The target is a putative endolysin, a type of enzyme that phages use to break down bacterial cell walls. The site is a helical surface and the strand and loops beside it, where basic side chains lie among hydrophobic ones.

Target sequence: MVEINNQRKAFLDMLAWSEGTDNGRQKTRNHGYDVIVGGELFTDYSDHPRKLVTLNPKLKSTAAGRYQLLSRWWDAYRKQLGLKDFSPKSQDAVALQQIKERGALADD

The binder is an antibody Fv, which starts as: VH: QVQLQESGPGLVKPSQTLSLTCSFSGFSLSTSRTEIGWIRQPSGKGLEWLAHIFGFGLTVYNPSLKSRLTISKDTSKNQVSLKITSVTAADTAVYFCARLDDEYLKTDSWGQGTLVTVSS VL: DIQMTQSTSSLSASVGDRVTITCRASQSADKYVNWYQQKPGKAVKLLIYWGSTLESGVPSRFSGSGSGTDYTLTISSLQQEDFATYFCQQIQNTPETFGQGTKLEIK

Predicted complex (target, then binder):
Amino acid sequence: MVEINNQRKAFLDMLAWSEGTDNGRQKTRNHGYDVIVGGELFTDYSDHPRKLVTLNPKLKSTAAGRYQLLSRWWDAYRKQLGLKDFSPKSQDAVALQQIKERGALADD
Amino acid sequence: QVQLQESGPGLVKPSQTLSLTCSFSGFSLSTSRTEIGWIRQPSGKGLEWLAHIFGFGLTVYNPSLKSRLTISKDTSKNQVSLKITSVTAADTAVYFCARLDDEYLKTDSWGQGTLVTVSS
Amino acid sequence: DIQMTQSTSSLSASVGDRVTITCRASQSADKYVNWYQQKPGKAVKLLIYWGSTLESGVPSRFSGSGSGTDYTLTISSLQQEDFATYFCQQIQNTPETFGQGTKLEIK
């Protein structure tokens, strides 16, 4: 389990609200961690679901999980962070890493 | 209209550092879900992926070359640079930059390439 | 690392022929396979992405199929402008590797 203080948890909850995965309106069995873009759910956390969903005739996406990570982004972060699965803990680890990177870009 | 154009030195001596620039237009790397990557092709041979940089700044390198490669971006100039240190004749190739769309997982726009020759 | 193998380096065909070019991955690429067309002096052109999805503006005579380790590009009725070199690429894992290429030549 990733060790998360109250400030980090509040920020992650805000990100999930902004993504619409944990806002009380999106159907989910696990706080948005199981949401595929378009509203379908997944059950296998061994990896990102990697489903390219057609949202309309001209828009497709692989976004999944609480923070709506693209499969492409997940693949890069999984390798960088040594993650073994797409569990809630792993999803949180990627989100926290992205926050850290945004802070570094803002300082530059 | 998306466009990418490579520029480089043309000729580089062995052991020097090769510097390449990809100048692009028609999209913003910082505000899009895209990457810029570098691919090379030695004469009469196949394509070899070298590196990508994401719009949010993460870099990914071909592990066989990682110790010699640096990819970076200059968002204000719409440019991505690649440096290859300690070049040899094996680094002689046409170098392409290309845009990958993170949503569709497709490399939809390539530059025409720039030839770099490593020779004494 | 995933290696992509195009076992045929050159293929001769005539206008109107049905042509199939194959690509084998050393381990599953999970349909993360793209196909490209390369002509001398021209920018590389994307044909197929996600194993089978036709890129916008590419003629419908081009199609892609396959899953797991085996992928194919098919041209249903070859046209004069289709004589070129064709590459597959996997983007499932880094390094993102290409096949060696298959040159399609006029018979």

Binder residues carry H: or L: for the heavy or light chain, target residues have no prefix, and numbering is sequential along each chain. All structures and outcomes come from a model's predictions of each variant's interface, and none is measured.

In the starting model, Arg72 forms salt bridges with H:Glu35 and L:Glu96, while heavy-chain loops cover Trp73, Ala76 and Tyr77. Each design is built on and compared with the best so far, called the reference.

## Design 1: H:F54L

H:F54L comes out far behind in the prediction. In the reference, this CDR-H2 phenylalanine lies against Arg72, Trp73 and Ala76. With leucine, the model cannot place the antibody reliably, which suggests that a smaller, branched side chain is a poor substitute for the broad ring.

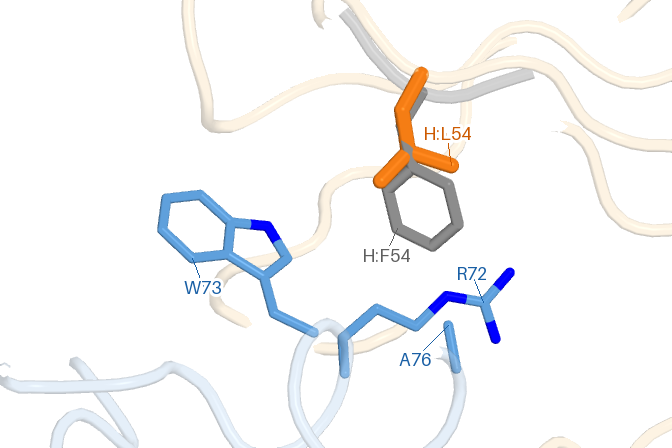
H:F54L is laid onto the reference pose beside Arg72, Trp73 and Ala76, with the old side chain gray, the new one orange and target residues blue. The close-ups each come from a single predicted structure, whose polar contacts are dashed; the text counts only contacts that most of the models share.

## Design 2: L:N93R

With L:N93R, the design comes out ahead in the prediction and becomes the reference. The CDR-L3 asparagine has no consistent partner, whereas arginine reaches Asp47 to form a salt bridge. L:Tyr32 and L:Gln92 also gain hydrogen bonds to Arg50. These additions apparently outweigh placing a positive charge near Arg50 and Arg78.

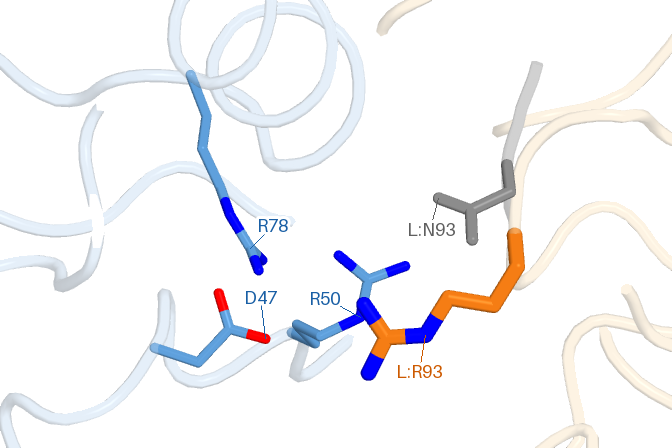
L:N93R is shown with Asp47, Arg50 and Arg78.

## Design 3: H:D102I

The prediction puts H:D102I far behind. The CDR-H3 aspartate rests against Trp73 and hydrogen-bonds to it, while the variant has no dependable pose. Isoleucine's side chain cannot accept a hydrogen bond and brings no charge to this basic site, either of which may matter.

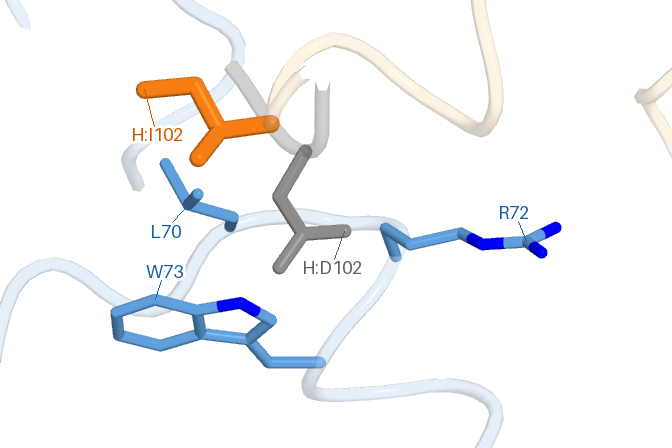
H:D102I is overlaid on the reference pose near Leu70, Arg72 and Trp73.

## Design 4: H:E35V

H:E35V also falls far behind in the prediction. The glutamate in CDR-H1 lies against Arg72 and pairs with its charge. Valine is short and neutral, and the model finds no convincing arrangement for the complex, so that salt bridge is probably an anchor.

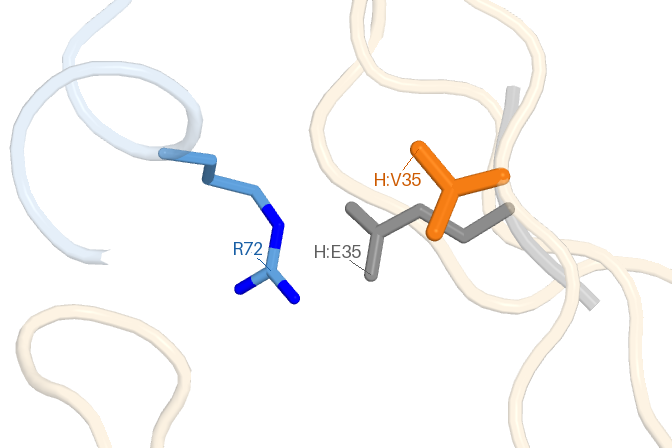
H:E35V is shown with Arg72.

## Design 5: L:T94Q

L:T94Q comes out about level in the prediction and is not kept. The CDR-L3 threonine only grazes Lys79. Glutamine also brushes Arg72, Asp75 and Ala76, but engages none firmly. Hydrogen bonds from H:His52 to Arg72 and from L:Gln92 to Arg50 disappear with no evident net cost.

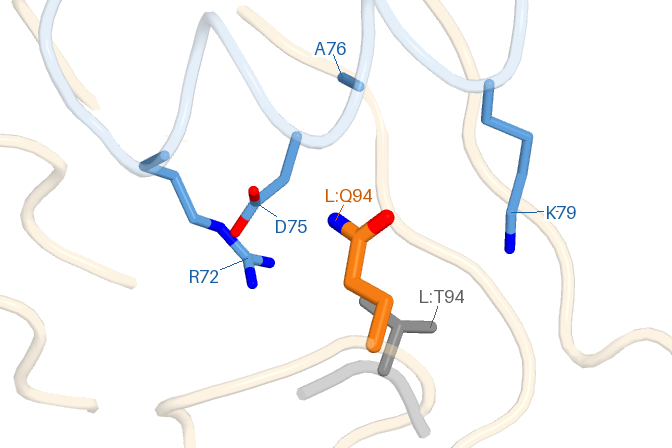
L:T94Q appears beside Arg72, Asp75, Ala76 and Lys79.

## Design 6: H:L58I + H:E103S

Together, H:L58I + H:E103S come out ahead in the prediction, and both enter the reference. In CDR-H2, isoleucine covers Ala76, Tyr77 and Gln80 just as leucine does. In CDR-H3, serine trades glutamate's contacts with Ser61 and Leu70 for a hydrogen bond to the Lys60 backbone.

H:Arg33 now meets Leu70, H:Leu105 meets Thr62 and L:Tyr32 bonds to Ser71, though Arg72 loses some heavy-chain contact. The smaller serine may let the loop settle differently, but neither change is tested alone.

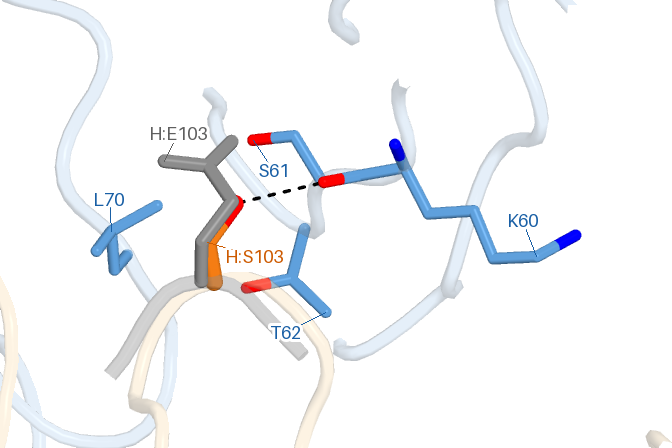
H:E103S is shown with Lys60, Ser61, Thr62 and Leu70.

## Design 7: L:I91V + L:Q92T

The pair L:I91V + L:Q92T lands far behind in the prediction. In CDR-L3, the backbone of L:Ile91 hydrogen-bonds to Arg72, whereas valine makes no lasting contact. Threonine keeps the backbone bond from L:92 to Arg50 but lacks glutamine's side-chain bond. This design alone cannot separate the two effects.

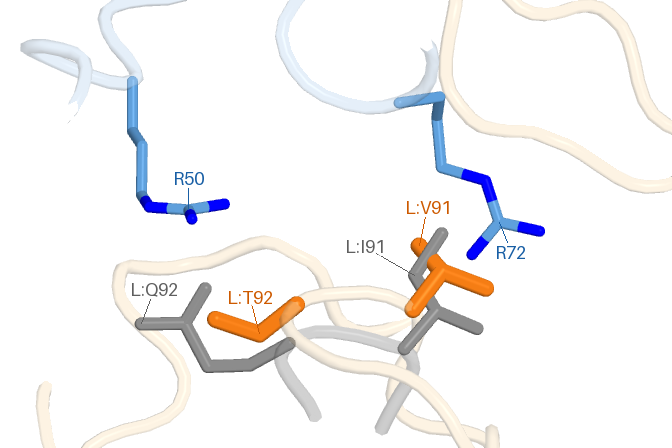
L:I91V + L:Q92T are shown with Arg50 and Arg72.

## Design 8: L:Q92T

On its own, L:Q92T comes out far behind in the prediction, so it could account for the previous result. The shorter side chain again loses its bond to Arg50, and contacts with Lys60, Thr62 and Ser71 vanish elsewhere. Since design 5 loses that Arg50 bond and stays level, the wider rearrangement may matter more.

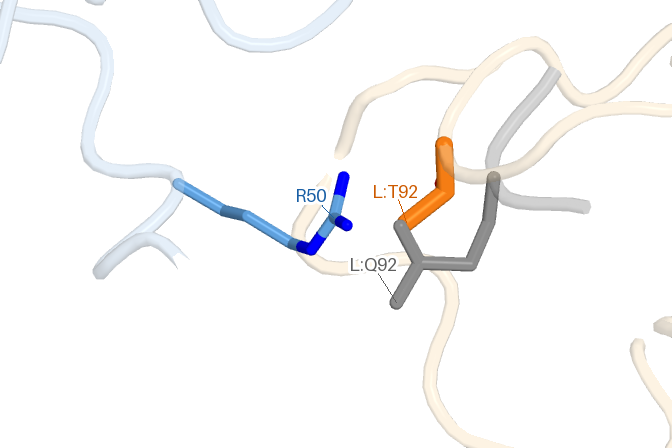
L:Q92T appears next to Arg50.

## Design 9: H:S103K + L:Y32L

H:S103K + L:Y32L finishes roughly even in the prediction, leaving the reference unchanged. Lysine exchanges serine's bond to the Lys60 backbone for packing against Leu59. In CDR-L1, leucine gives up tyrosine's bonds to Ser71 and the Arg50 backbone and leans on Leu52, whose backbone gains a bond from L:Asp30. Gains and losses may cancel.

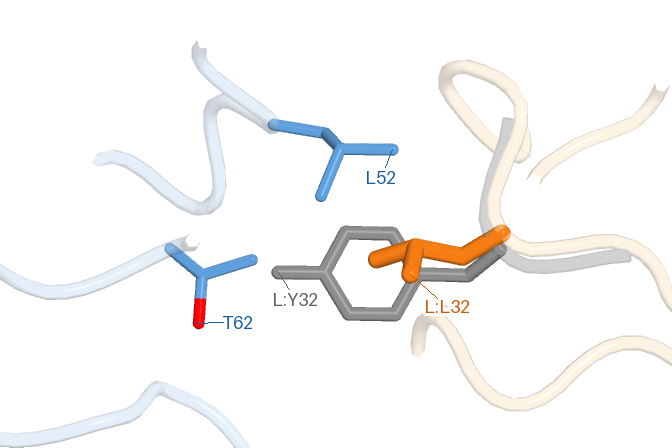
L:Y32L is shown near Leu52 and Thr62, with the reference binder laid onto the new pose.

## Design 10: H:S103Y + L:I91E

In the prediction, H:S103Y + L:I91E trails far behind. The original residues hydrogen-bond to Lys60 and Arg72 respectively, but the variant yields no trustworthy pose to compare. Tyrosine might crowd CDR-H3, or glutamate might bury a charge unfavorably, and the cause remains open.

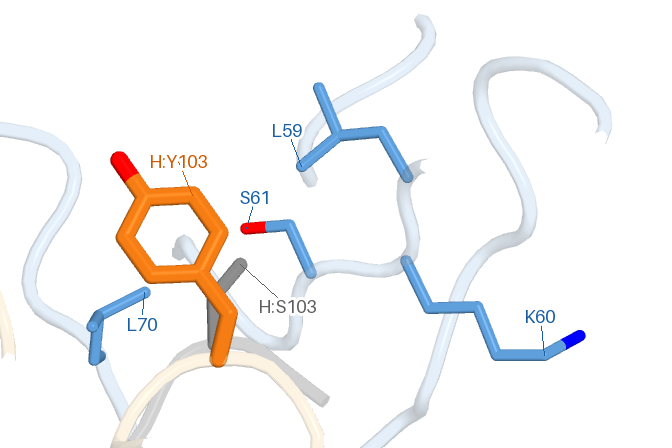
H:S103Y is shown with Leu59, Lys60, Ser61 and Leu70.

## Design 11: H:R33F

H:R33F comes out about level in the prediction and is not adopted. Arginine and phenylalanine both lie against Leu70 and Trp73, although H:Leu100 loses touch with Arg72 in the variant. This CDR-H1 position seems to supply packing surface, with little need for charge.

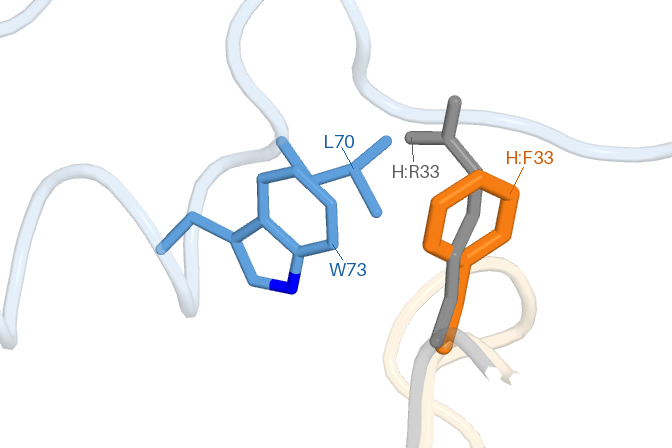
H:R33F appears beside Leu70 and Trp73.

## Design 12: H:Y104Q

The prediction leaves H:Y104Q roughly tied with the reference, which stays. The CDR-H3 tyrosine bonds to the backbone of Lys58 and Leu59 and rests on Leu59 and Lys60. Glutamine retains only the Lys60 packing, so the other contacts appear dispensable.

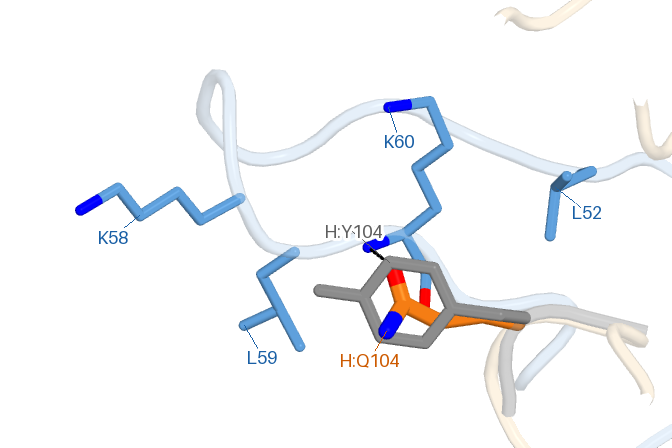
H:Y104Q is shown with Leu52, Lys58, Leu59 and Lys60.

## Design 13: H:D102Y + L:E96D

H:D102Y + L:E96D ends far behind in the prediction. Tyrosine lies against Leu70 and Trp73 but lacks aspartate's hydrogen bond to Trp73 and its contact with Arg72. The shortened acid in CDR-L3 still pairs with Arg72. Design 3 makes the loss of H:Asp102 the likelier cause, though the light-chain change may contribute.

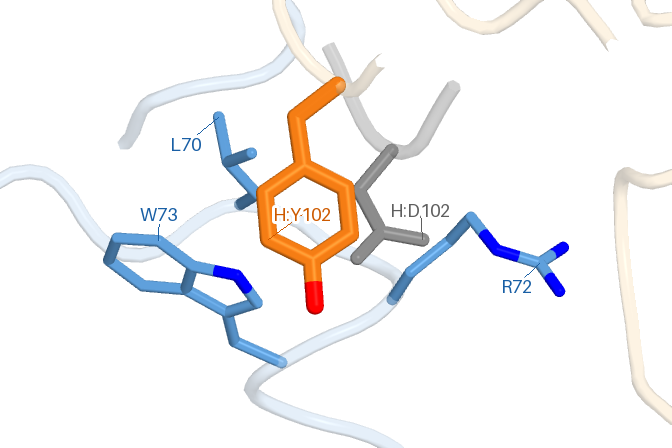
H:D102Y is shown with Leu70, Arg72 and Trp73.

## Design 14: L:W50I

With L:W50I, the design comes out behind in the prediction. Either CDR-L2 side chain touches Leu52, but with isoleucine, L:Tyr32 shifts its packing from Arg50 to Leu52 and H:Leu105 leaves Thr62. The large indole may help to position the surrounding loops.

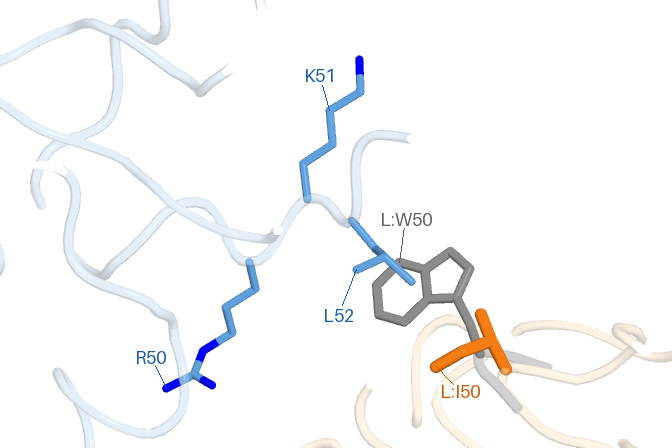
L:W50I appears near Arg50, Lys51 and Leu52.

## Design 15: H:F56K

H:F56K drops behind in the prediction. The CDR-H2 phenylalanine spans Trp73, Ala76 and Tyr77. Lysine keeps only Trp73 and brings its positive charge close to the target's Arg102. Reduced hydrophobic cover and repulsion are both plausible costs.

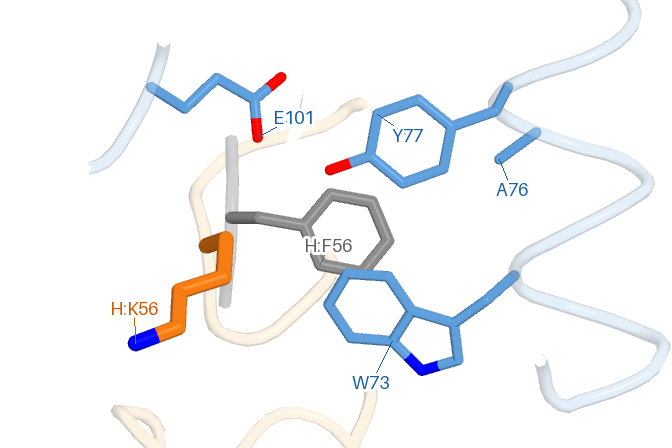
H:F56K is shown with Trp73, Ala76, Tyr77 and Glu101.

## Design 16: H:I58P

For H:I58P, the prediction is about even, and isoleucine stays. Proline sits against the same Ala76, Tyr77 and Gln80, suggesting that another compact nonpolar residue can serve here. Elsewhere, some packing on Trp73 and Tyr77 is lost, while contacts with Leu52 and Lys79 appear.

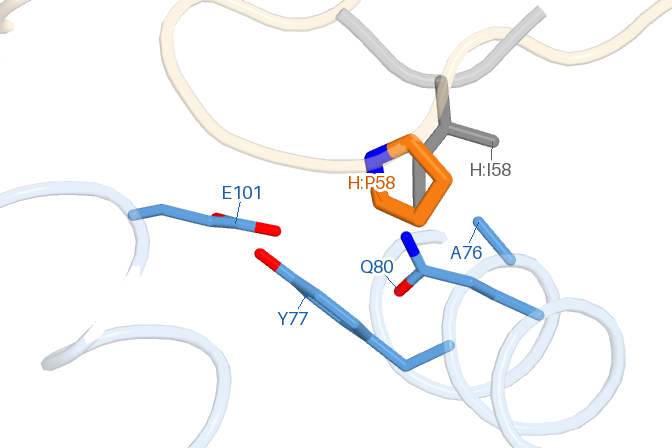
H:I58P appears beside Ala76, Tyr77, Gln80 and Glu101.

## Design 17: L:Y32Q

L:Y32Q moves ahead in the prediction and is carried into the reference. Glutamine preserves the hydrogen bond to the Arg50 backbone, drops the one to Ser71 and packs against Leu52. L:Asp30 gains a bond to the Leu52 backbone, H:His52 bonds to Arg72 and H:Val60 meets Ala76, while H:Tyr104 loses its bonds to the target backbone.

Leucine in design 9 also reaches Leu52, but cannot make the Arg50 bond. Doing both may be glutamine's advantage, although the second change in that design clouds the comparison.

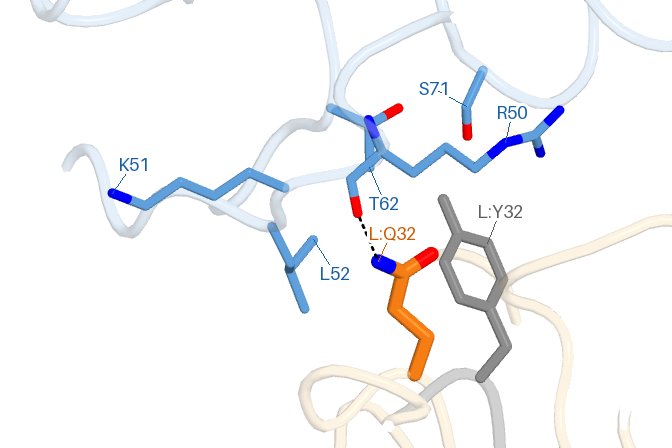
L:Y32Q is shown with Arg50, Lys51, Leu52, Thr62 and Ser71.

## Design 18: H:I58L + L:D30N

The combination H:I58L + L:D30N comes out far behind in the prediction. Leucine keeps Ala76 and Tyr77 and touches Gln80 in place of Glu101. In CDR-L1, asparagine bonds to the backbone of Arg50 instead of Leu52, and L:Gln32 loses its own Arg50 bond. Because H:58 packs similarly with several side chains, the altered light-chain network is the stronger suspect, but neither change is isolated.

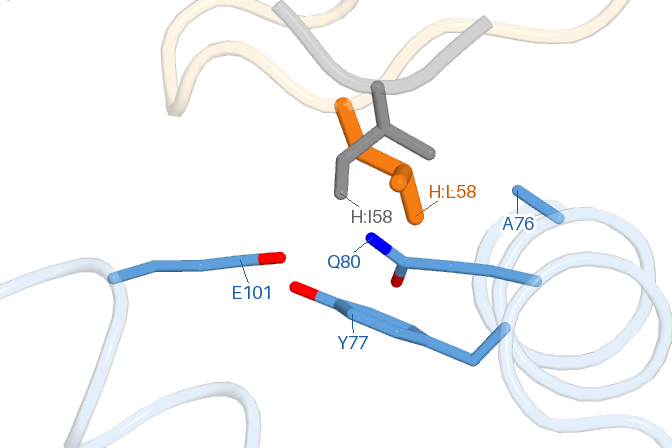
H:I58L is shown with Ala76, Tyr77, Gln80 and Glu101.

## The resulting antibody

Design 17 is the best overall, carrying H:L58I + H:E103S + L:Y32Q + L:N93R. It comes out far ahead of the start in the prediction, with a confidently modelled interface.

Final sequence: VH: QVQLQESGPGLVKPSQTLSLTCSFSGFSLSTSRTEIGWIRQPSGKGLEWLAHIFGFGITVYNPSLKSRLTISKDTSKNQVSLKITSVTAADTAVYFCARLDDSYLKTDSWGQGTLVTVSS VL: DIQMTQSTSSLSASVGDRVTITCRASQSADKQVNWYQQKPGKAVKLLIYWGSTLESGVPSRFSGSGSGTDYTLTISSLQQEDFATYFCQQIQRTPETFGQGTKLEIK

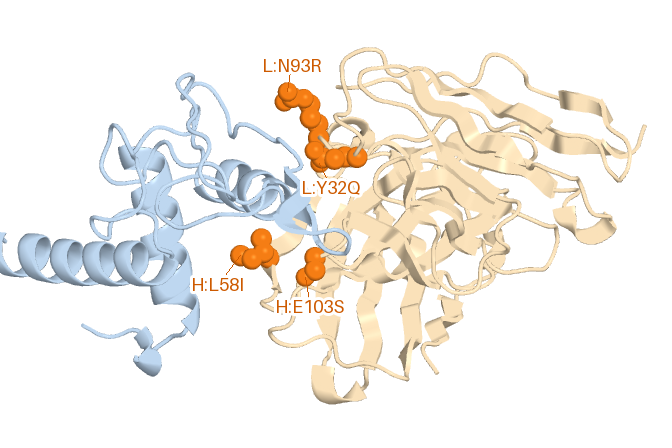
The whole final complex shows the target in pale blue and the binder in pale orange, with side chains that differ from the start as orange spheres.

## What this target wants

The predictions favor acidic side chains around Arg72, supplied by H:Glu35, H:Asp102 and L:Glu96, with H:Asp102 also hydrogen-bonding to Trp73. They favor aromatic rings at H:54 and H:56 over the Trp73 helix, and tryptophan at L:50 against Leu52. Along the loop from Asp47 to Leu52, they prefer polar side chains: arginine at L:93 for Asp47, glutamines at L:32 and L:92 for Arg50, and probably aspartate at L:30 for the Leu52 backbone.

There is more freedom at H:33, H:58 and H:104, where phenylalanine, proline and glutamine respectively leave predicted binding about the same. The changes to avoid are replacing the acids near Arg72 with hydrophobic residues, exchanging the rings at H:54 or L:50 for smaller aliphatic groups, putting lysine at H:56 and shortening L:Gln92 to threonine.